Antibody substitutions at the surface of a Bacillaceae nucleotidyltransferase domain

The antibody Fv covered a helix, neighboring strands and nearby loops of a nucleotidyltransferase domain-containing protein from Bacillaceae. All structures and binding effects described here were predicted by a model, and none was measured.

Target sequence: MAEVHHREAILSKISNILRENLGDKQVTVYLFGSWAKGNIHTSSDIDIAIDHKNLPNGFLYRIRAAFEESTIPYQIDAIDLPNVDENFRNKVFREGIQWDVCKSESPLRTKH

Starting Fv: VH: EVQLVESGGGLVQPGGSLRLSCAASGFTINDHPIHWVRQAPGKGLEWVASIVRDADLIYYADSVKGRFTISADTSKNTAYLQMNSLRAEDTAVYYCARGNDSYGGYRSLHYWGQGTLVTVSS VL: DIQMTQSPSSLSASVGDRVTITCRASQSISKYLAWYQQKPGKAPKLLIYSYSNLASGVPSRFSGSRSGTDFTLTISSLQPEDFATYYCQQGLGFRFTFGQGTKVEIK

Folding the sequences together gives this model.
């Protein structure tokens, strides 16, 4: 119960940072890797993929900087999904949890 | 092909000023991190400053903060390092460098220019 | 700032030797360590990023490993063209720091 609450609190902080830095931009965000699978005990990094069509290439660096400057005690890898190889992109689509940051909900709770 | 070419180095007296240029080709500098790294003669590498122009991100090493200004001109696809109040310890070859936007690669310096020498001597 | 302590400062080795260079971070830097090779009069060249991934065109005799905050560059069989100075670099944040360098001399 405390472990689930801690994970939800961290993801909520991440969601707030994403929303603050995305503004009105049209993007799709995925949580993937160990945090999406619930295997947090074996990984300190949080993997996020951002899919977009026509955003300035620099927007991702603003988000990355916001994570580095935050109080979140985990390293966050923000992946520019259009710029990875096809196999990696398909893995994220297959295994990732889509995240609606505009609704301020944890991606782990929106499945239902 | 990604290329970076530095220019503007030379001899300058202590307290003087100099502006270095980093002309980029093969990519648009406004949405990539551009870094300045310097190397004093016979010494190691020291990161100096970074800019991501379209992200409004600028970072400086403590040793140069307040004296150096990094900027970029997208119309010329060129980054600049304005160096003011120069000191003898600023004597170095100055490189500009760029990361790679692949997974994890933006945290390392994949592309480097040839360097430009700045000598601060009275 | 994060200090990177590199050792040894120099070494001499023969062609064919296994060479090991160590870099220690003053705090956790996760996987974000890079290794560079620099020959006299030339810009540095990226060898390894994220502690173990070879950059494009880098020979497989180069490898990297990690144990906690200790990072290692290994050259499995030293070649004449590997005479150079090697640097580690942490990339955790946007304020990079480099190790002091290791000069590798071929006997």
């Amino acid at each position: 119960m405390a472990e689930v609450h801690h994970r939800e609190a961290i993801l909520s902080k991440i969601s707030n940072i994403l929303r603050e830095n995305l503004g009105d931009k049209q993007v799709t965000v995925y949580l993937f890797g160990s945090w999406a699978k619930g295997n947090i005990h074996t990984s300190s990094d949080i993997d996020i993929a951002i899919d977009h069509k026509n955003l300035p290439n620099g927007f991702l660096y603003r988000i990355r900087a916001a994570f580095e400057e935050s109080t979140i005690p985990y390293q966050i890898d923000a992946i520019d999904l259009p710029n990875v190889d096809e196999n990696f992109r398909n893995k994220v689509f297959r295994e990732g949890i889509q995240w609606d940051v505009c609704k301020s909900e944890s991606p782990l709770r929106t499945k239902h | 092909e990604v290329q970076l070419v530095e220019s503007g180095g030379g001899l300058v007296q202590p307290g003087g000023s100099l502006r270095l240029s980093c002309a980029a080709s093969g990519f648009t500098i406004n949405d990539h991190p551009i870094h300045w790294v310097r190397q004093a003669p016979g010494k190691g590498l020291e990161w100096v400053a970074s800019i991501v122009r379209d992200a409004d991100l600028i970072y400086y090493a403590d040793s140069v903060k307040g004296r150096f200004t990094i900027s970029a001109d997208t119309s010329k696809n060129t980054a600049y390092l304005q160096m003011n109040s120069l000191r003898a310890e600023d004597t170095a070859v100055y490189y500009c460098a760029r990361g790679n936007d692949s997974y994890g690669g933006y945290r390392s310096l994949h592309y480097w220019g040839q360097g430009t020498l700045v000598t601060v001597s009275s | 700032d994060i200090q990177m302590t590199q050792s040894p400062s120099s070494l001499s080795a023969s062609v064919g030797d296994r060479v090991t260079i160590t870099c220690r971070a003053s705090q956790s830097i996760s996987k974000y360590l890079a290794w560079y090779q620099q020959k006299p009069g030339k810009a540095p060249k990226l060898l390894i990023y994220s502690y173990s991934n070879l950059a494009s065109g880098v020979p497989s005799r180069f490898s990297g490993s990690r144990s906690g905050t200790d990072f290692t560059l290994t050259i499995s069989s030293l070649q004449p063209e590997d005479f150079a100075t090697y640097y580690c670099q942490q990339g955790l944040g946007f304020r990079f720091t480099f190790g002091q360098g290791t000069k590798v001399e071929i006997k």

HC and LC mark the antibody's heavy and light chains, each numbered sequentially, and residues without a chain label belong to the target. Each step was compared with the baseline, the best design up to that point.

Step 1. Valine in place of LC Leu92, in CDR-L3, outperformed the starting design in silico and became the baseline. Leucine had packed against Gln75, which the shorter valine only grazed. The smaller side chain may have let its neighbors settle closer: HC Arg107 gained a salt bridge to Asp77, and the LC Gly93 backbone hydrogen-bonded to Glu68. HC Asp101 lost a salt bridge to Arg64 but escaped the like charge of Asp80.

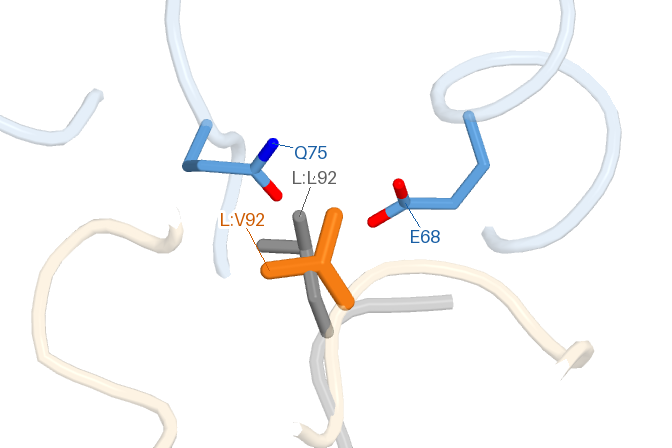
Valine in place of LC Leu92 near Glu68 and Gln75, with the old side chain gray, the new one orange and target residues blue. In every panel, a dashed line is a polar contact in that particular model; the discussion ignores those that don't recur across predictions.

Step 2. With arginine in place of HC Tyr106, in CDR-H3, the Fv was far less likely to bind, by the model. The tyrosine had rested against Tyr61 and Arg64 on the helix, and the variant could not be placed reliably. Exchanging a ring for a positive charge beside Arg64 was plausibly unfavorable.

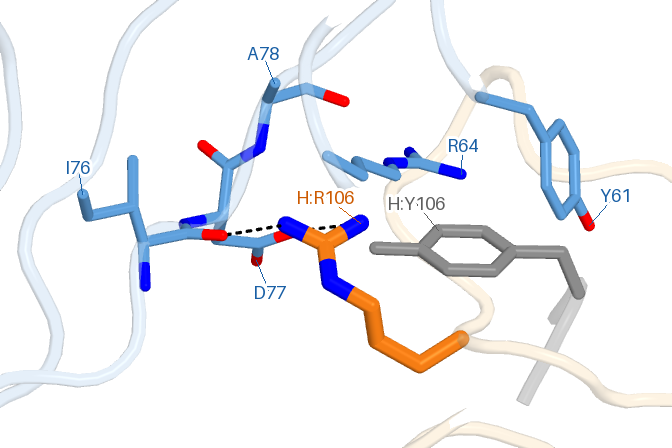
Arginine in place of HC Tyr106, with Tyr61, Arg64 and Asp77.

Step 3. Asparagine in place of LC Tyr32, in CDR-L1, made no appreciable difference in silico and was not kept. Tyrosine had hydrogen-bonded to Asp45 and Asp77 and packed against Gln75 and Asp77, whereas asparagine merely brushed Gln75. The contacts did not explain why this loss was tolerated.

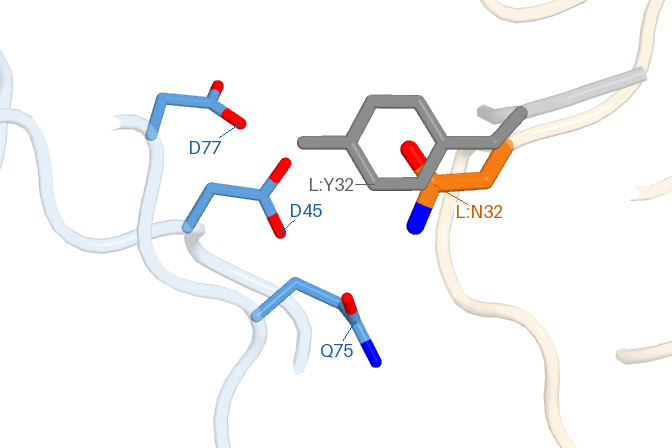
Asparagine in place of LC Tyr32, with Asp45, Gln75 and Asp77.

Step 4. Leucine in place of HC Asp54 (CDR-H2) and tyrosine in place of HC Gly104 (CDR-H3) were together expected to help, and both entered the baseline. Leucine packed against Gly58, which aspartate had hardly reached. Glycine had made no lasting contact, but the new ring lay on the strand residues Asp77 and Ile79, and HC Tyr106 gained a hydrogen bond to the Ala78 backbone. Either substitution could have helped by burying more surface.

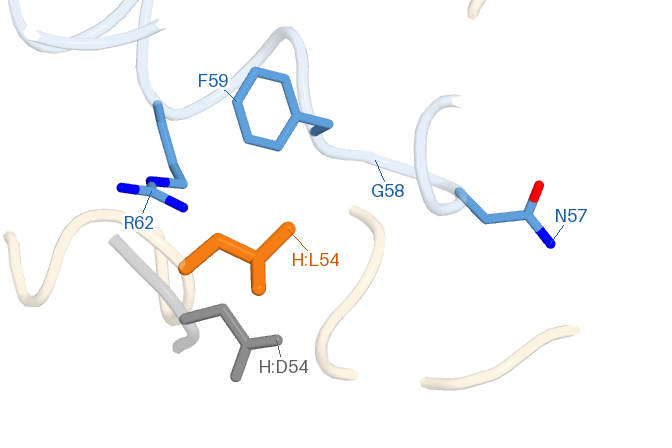
Leucine in place of HC Asp54 near Gly58 and Arg62, with the old binder laid onto the new pose.

Step 5. Aspartate in place of HC Leu54, glycine in place of HC Tyr103 and isoleucine in place of LC Val92 left predicted binding about level, so the baseline stood. Glycine gave up the tyrosine's packing on Val84 and Phe88 and its hydrogen bonds to Asp85. The aspartate's backbone bonded to Arg62 and isoleucine packed against Gln75, perhaps offsetting that loss.

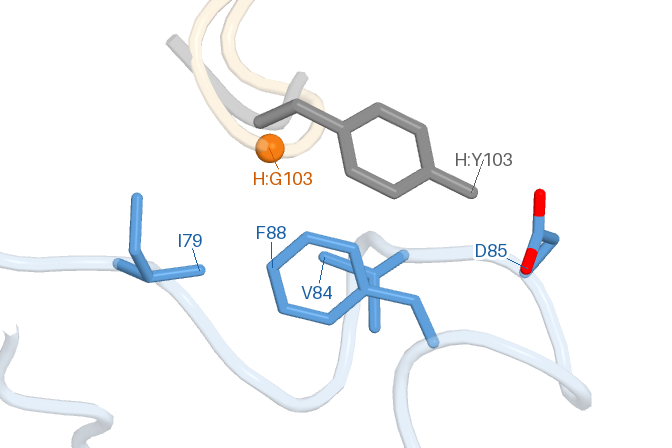
Glycine in place of HC Tyr103, with Val84, Asp85 and Phe88.

Step 6. Glutamate in place of HC Pro33 (CDR-H1) and asparagine in place of HC Ser102 (CDR-H3) underperformed severely in silico and were dropped. Proline had packed against Tyr61 and serine had hydrogen-bonded to the Asn83 backbone, but no dependable pose emerged for the variant. A charge against Tyr61 may have been costly, although the two effects could not be separated.

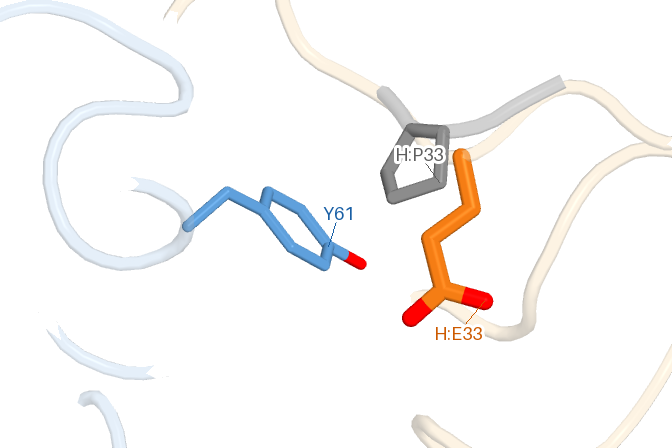
Glutamate in place of HC Pro33 beside Tyr61, with the variant laid onto the earlier design's pose.

Step 7. Phenylalanine in place of HC Tyr103, with lysine in place of LC Gly93 (CDR-L3), was expected to hurt, and neither was retained. Phenylalanine still packed on Val84 and Phe88 but no longer bonded to Asp85. Lysine formed backbone-mediated hydrogen bonds with Glu68, which glycine had only skimmed. HC Ser102 and HC Tyr106 lost their bonds to the target backbone, suggesting that CDR-H3 had shifted.

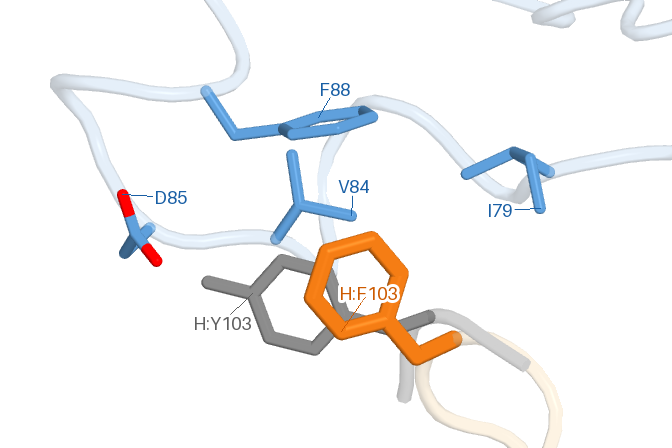
Phenylalanine in place of HC Tyr103, with Val84, Asp85 and Phe88.

Step 8. Serine in place of HC Asp31 (CDR-H1) and isoleucine in place of HC Tyr106 made the Fv much less likely to bind, by the model, and were set aside. Aspartate had touched Asn57, while tyrosine had linked the helix to Asp77 and Ala78. The variant's pose was uncertain. Isoleucine lacks both the ring and the hydroxyl, a plausible cause given step 2.

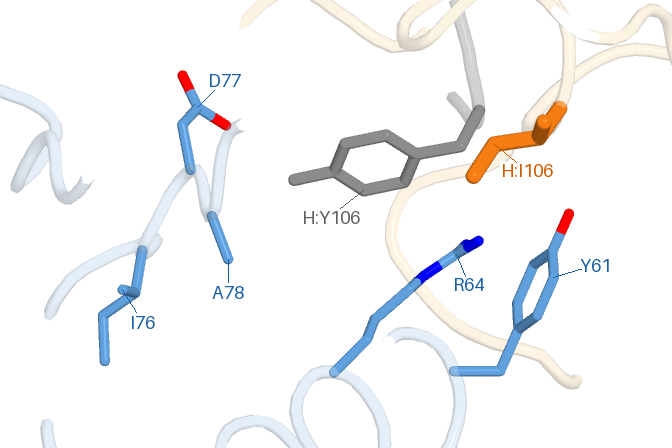
Isoleucine in place of HC Tyr106, with Tyr61, Arg64, Asp77 and Ala78.

Step 9. Phenylalanine in place of HC Tyr103 and asparagine in place of HC Tyr106 were expected to hurt greatly, leaving the baseline unchanged. Phenylalanine packed on Asn83 and Val84, without the bonds to Asp85. Asparagine offered only a backbone hydrogen bond to Arg64, and HC Arg107 moved near that residue's like charge. A small polar group apparently could not span helix and strand as tyrosine had.

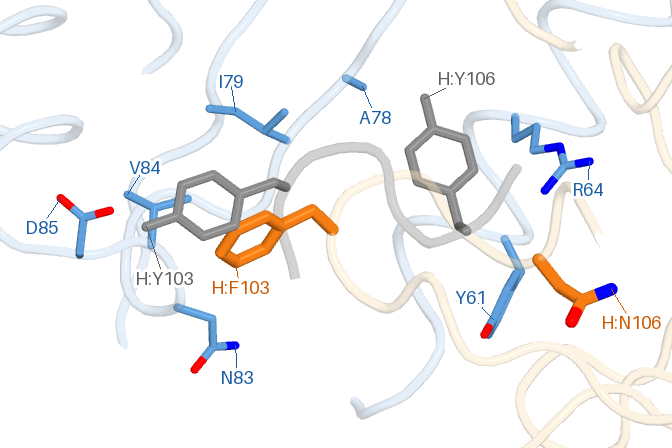
Phenylalanine in place of HC Tyr103 and asparagine in place of HC Tyr106, with Tyr61, Arg64, Val84 and Asp85.

Step 10. With glycine in place of HC Tyr104 and serine in place of LC Val92, the design underperformed by a wide margin in silico and was discarded. Packing on Asp77 and Ile79 disappeared, and the adjacent HC Tyr103 lost its contact with Val84. Serine, like valine, made only glancing contact, so the missing ring seemed the likelier cause.

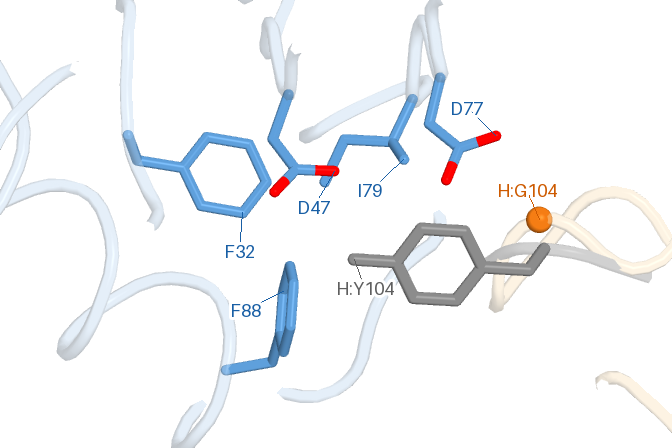
Glycine in place of HC Tyr104, with Asp47, Asp77 and Ile79.

Step 11. Histidines in place of LC Gly93 and LC Phe94 left the Fv far less likely to bind, by the model, and were rejected. LC His93 hydrogen-bonded to Glu68, but LC His94 made no stable contact where phenylalanine had packed against Ala65 and Glu68. The smaller, more polar ring may have suited this stretch of helix poorly.

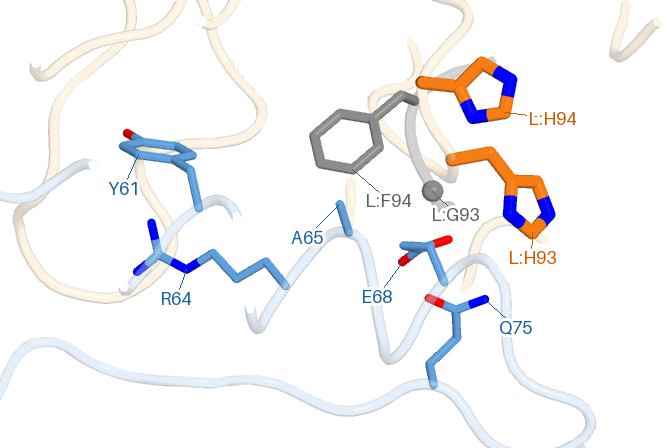
Histidines in place of LC Gly93 and LC Phe94, with Ala65 and Glu68.

Step 12. Glutamine in place of HC Leu54, phenylalanine in place of HC Tyr103 and histidine in place of LC Gly93 underperformed in silico, and the baseline held. Glutamine packed against Tyr61 and Arg62 rather than Gly58, phenylalanine touched Asp85 without bonding to it, and histidine leaned on Glu68. As in step 7, HC Ser102 and HC Tyr106 lost their bonds to the target backbone, which may have outweighed the new packing.

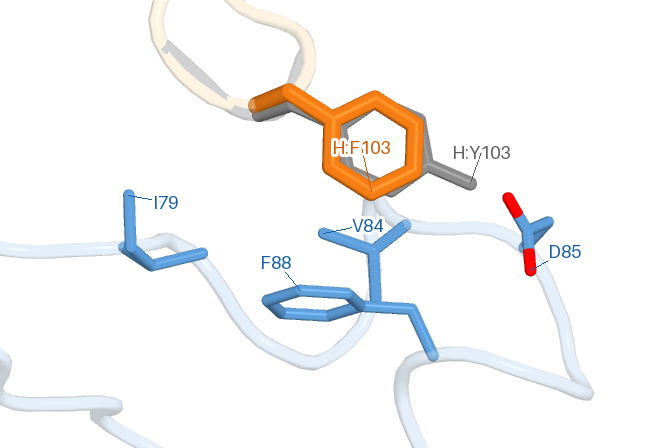
Phenylalanine in place of HC Tyr103, with Val84, Asp85 and Phe88.

Step 13. Glutamate in place of HC Tyr104 was expected to hurt substantially and was not adopted. The packing on Asp77 and Ile79 vanished with nothing steady to replace it, and HC Asp101 lost contact with Tyr61. A carboxylate probably covered Ile79 poorly and was repelled by Asp47 and Asp77.

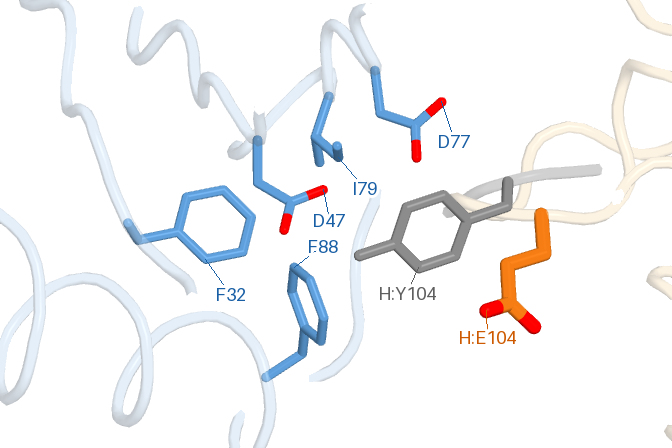
Glutamate in place of HC Tyr104, with Asp47, Asp77 and Ile79.

Step 14. Leucine in place of LC Tyr32 made binding much less likely, by the model, and was not carried forward. Tyrosine had bonded to Asp45 and Asp77, and the variant had no reliable pose. Since asparagine had been tolerated in step 3, the likely problem was a purely nonpolar group facing these carboxylates.

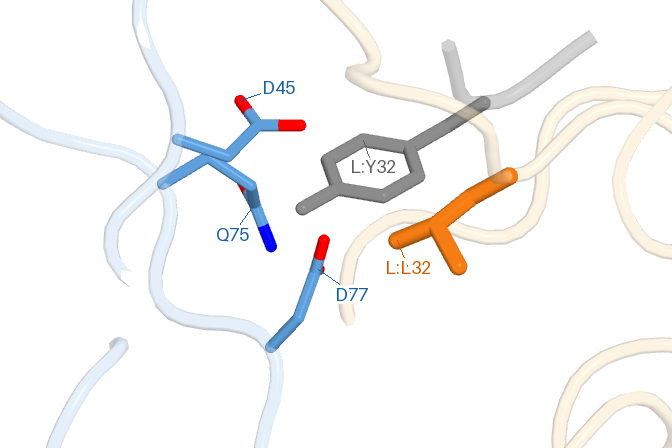
Leucine in place of LC Tyr32, with Asp45, Gln75 and Asp77.

Step 15. Methionine in place of HC Pro33, phenylalanine in place of HC Tyr103 and arginine in place of LC Tyr32 outperformed the baseline in silico, and all were kept. Methionine preserved the packing on Tyr61, and phenylalanine that on Val84 and Phe88, though not the bonds to Asp85. Arginine turned the hydrogen bonds with Asp45 and Asp77 into salt bridges and bonded to Gln75. HC Asp31 gained bonds to the Asn57 and Gly58 backbone. Charge pairing was a plausible source of the gain, but no substitution was tested alone.

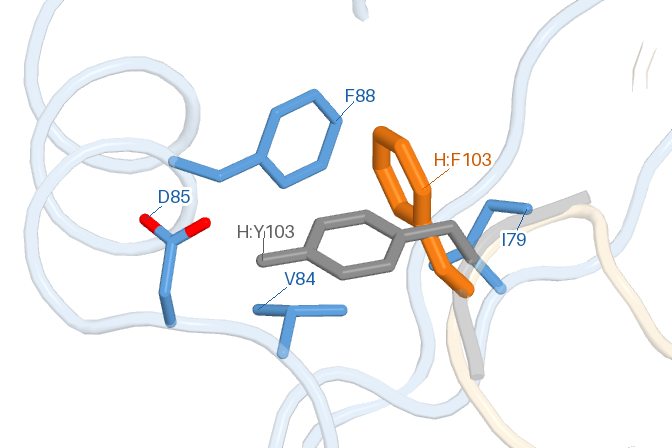
Phenylalanine in place of HC Tyr103, with Val84, Asp85 and Phe88.

The best design combined the substitutions of steps 1, 4 and 15. It far outperformed the starting Fv in silico, with a confidently modelled interface.

Final Fv: VH: EVQLVESGGGLVQPGGSLRLSCAASGFTINDHMIHWVRQAPGKGLEWVASIVRLADLIYYADSVKGRFTISADTSKNTAYLQMNSLRAEDTAVYYCARGNDSFYGYRSLHYWGQGTLVTVSS VL: DIQMTQSPSSLSASVGDRVTITCRASQSISKRLAWYQQKPGKAPKLLIYSYSNLASGVPSRFSGSRSGTDFTLTISSLQPEDFATYYCQQGVGFRFTFGQGTKVEIK

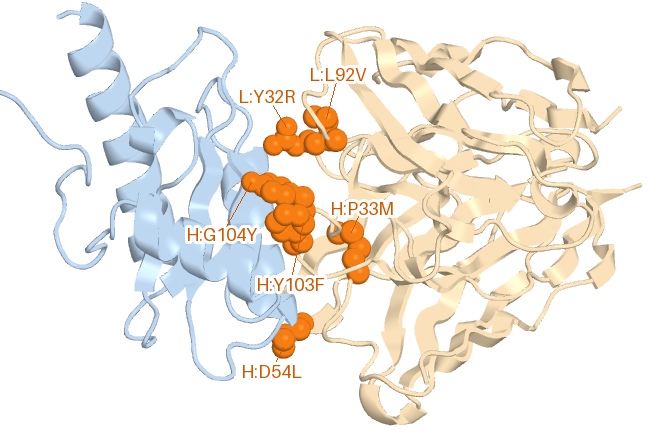
The final complex, with the target pale blue, the binder pale orange and side chains that differ from the start as orange spheres.

Against this target, the predictions favored tyrosines at HC 104 and HC 106, the first covering Asp77 and Ile79 and the second linking Tyr61 and Arg64 to the strand. They also favored positive charge facing the acidic Asp45, Asp47, Glu68 and Asp77, supplied by LC Lys31, LC Arg32 and HC Arg107. The best design placed nonpolar side chains along the helix, including HC Met33, HC Leu54 and LC Phe94, although their separate contributions were unresolved. HC 103 appeared more permissive, and valine was preferred to leucine at LC 92.

The clearest substitutions to avoid were arginine at HC 106, glutamate at HC 104 and leucine at LC 32. On weaker evidence from combined substitutions, the predictions also disfavored other replacements of those two HC tyrosines, an acid at HC 33, histidine at LC 94 and larger residues in place of LC Gly93.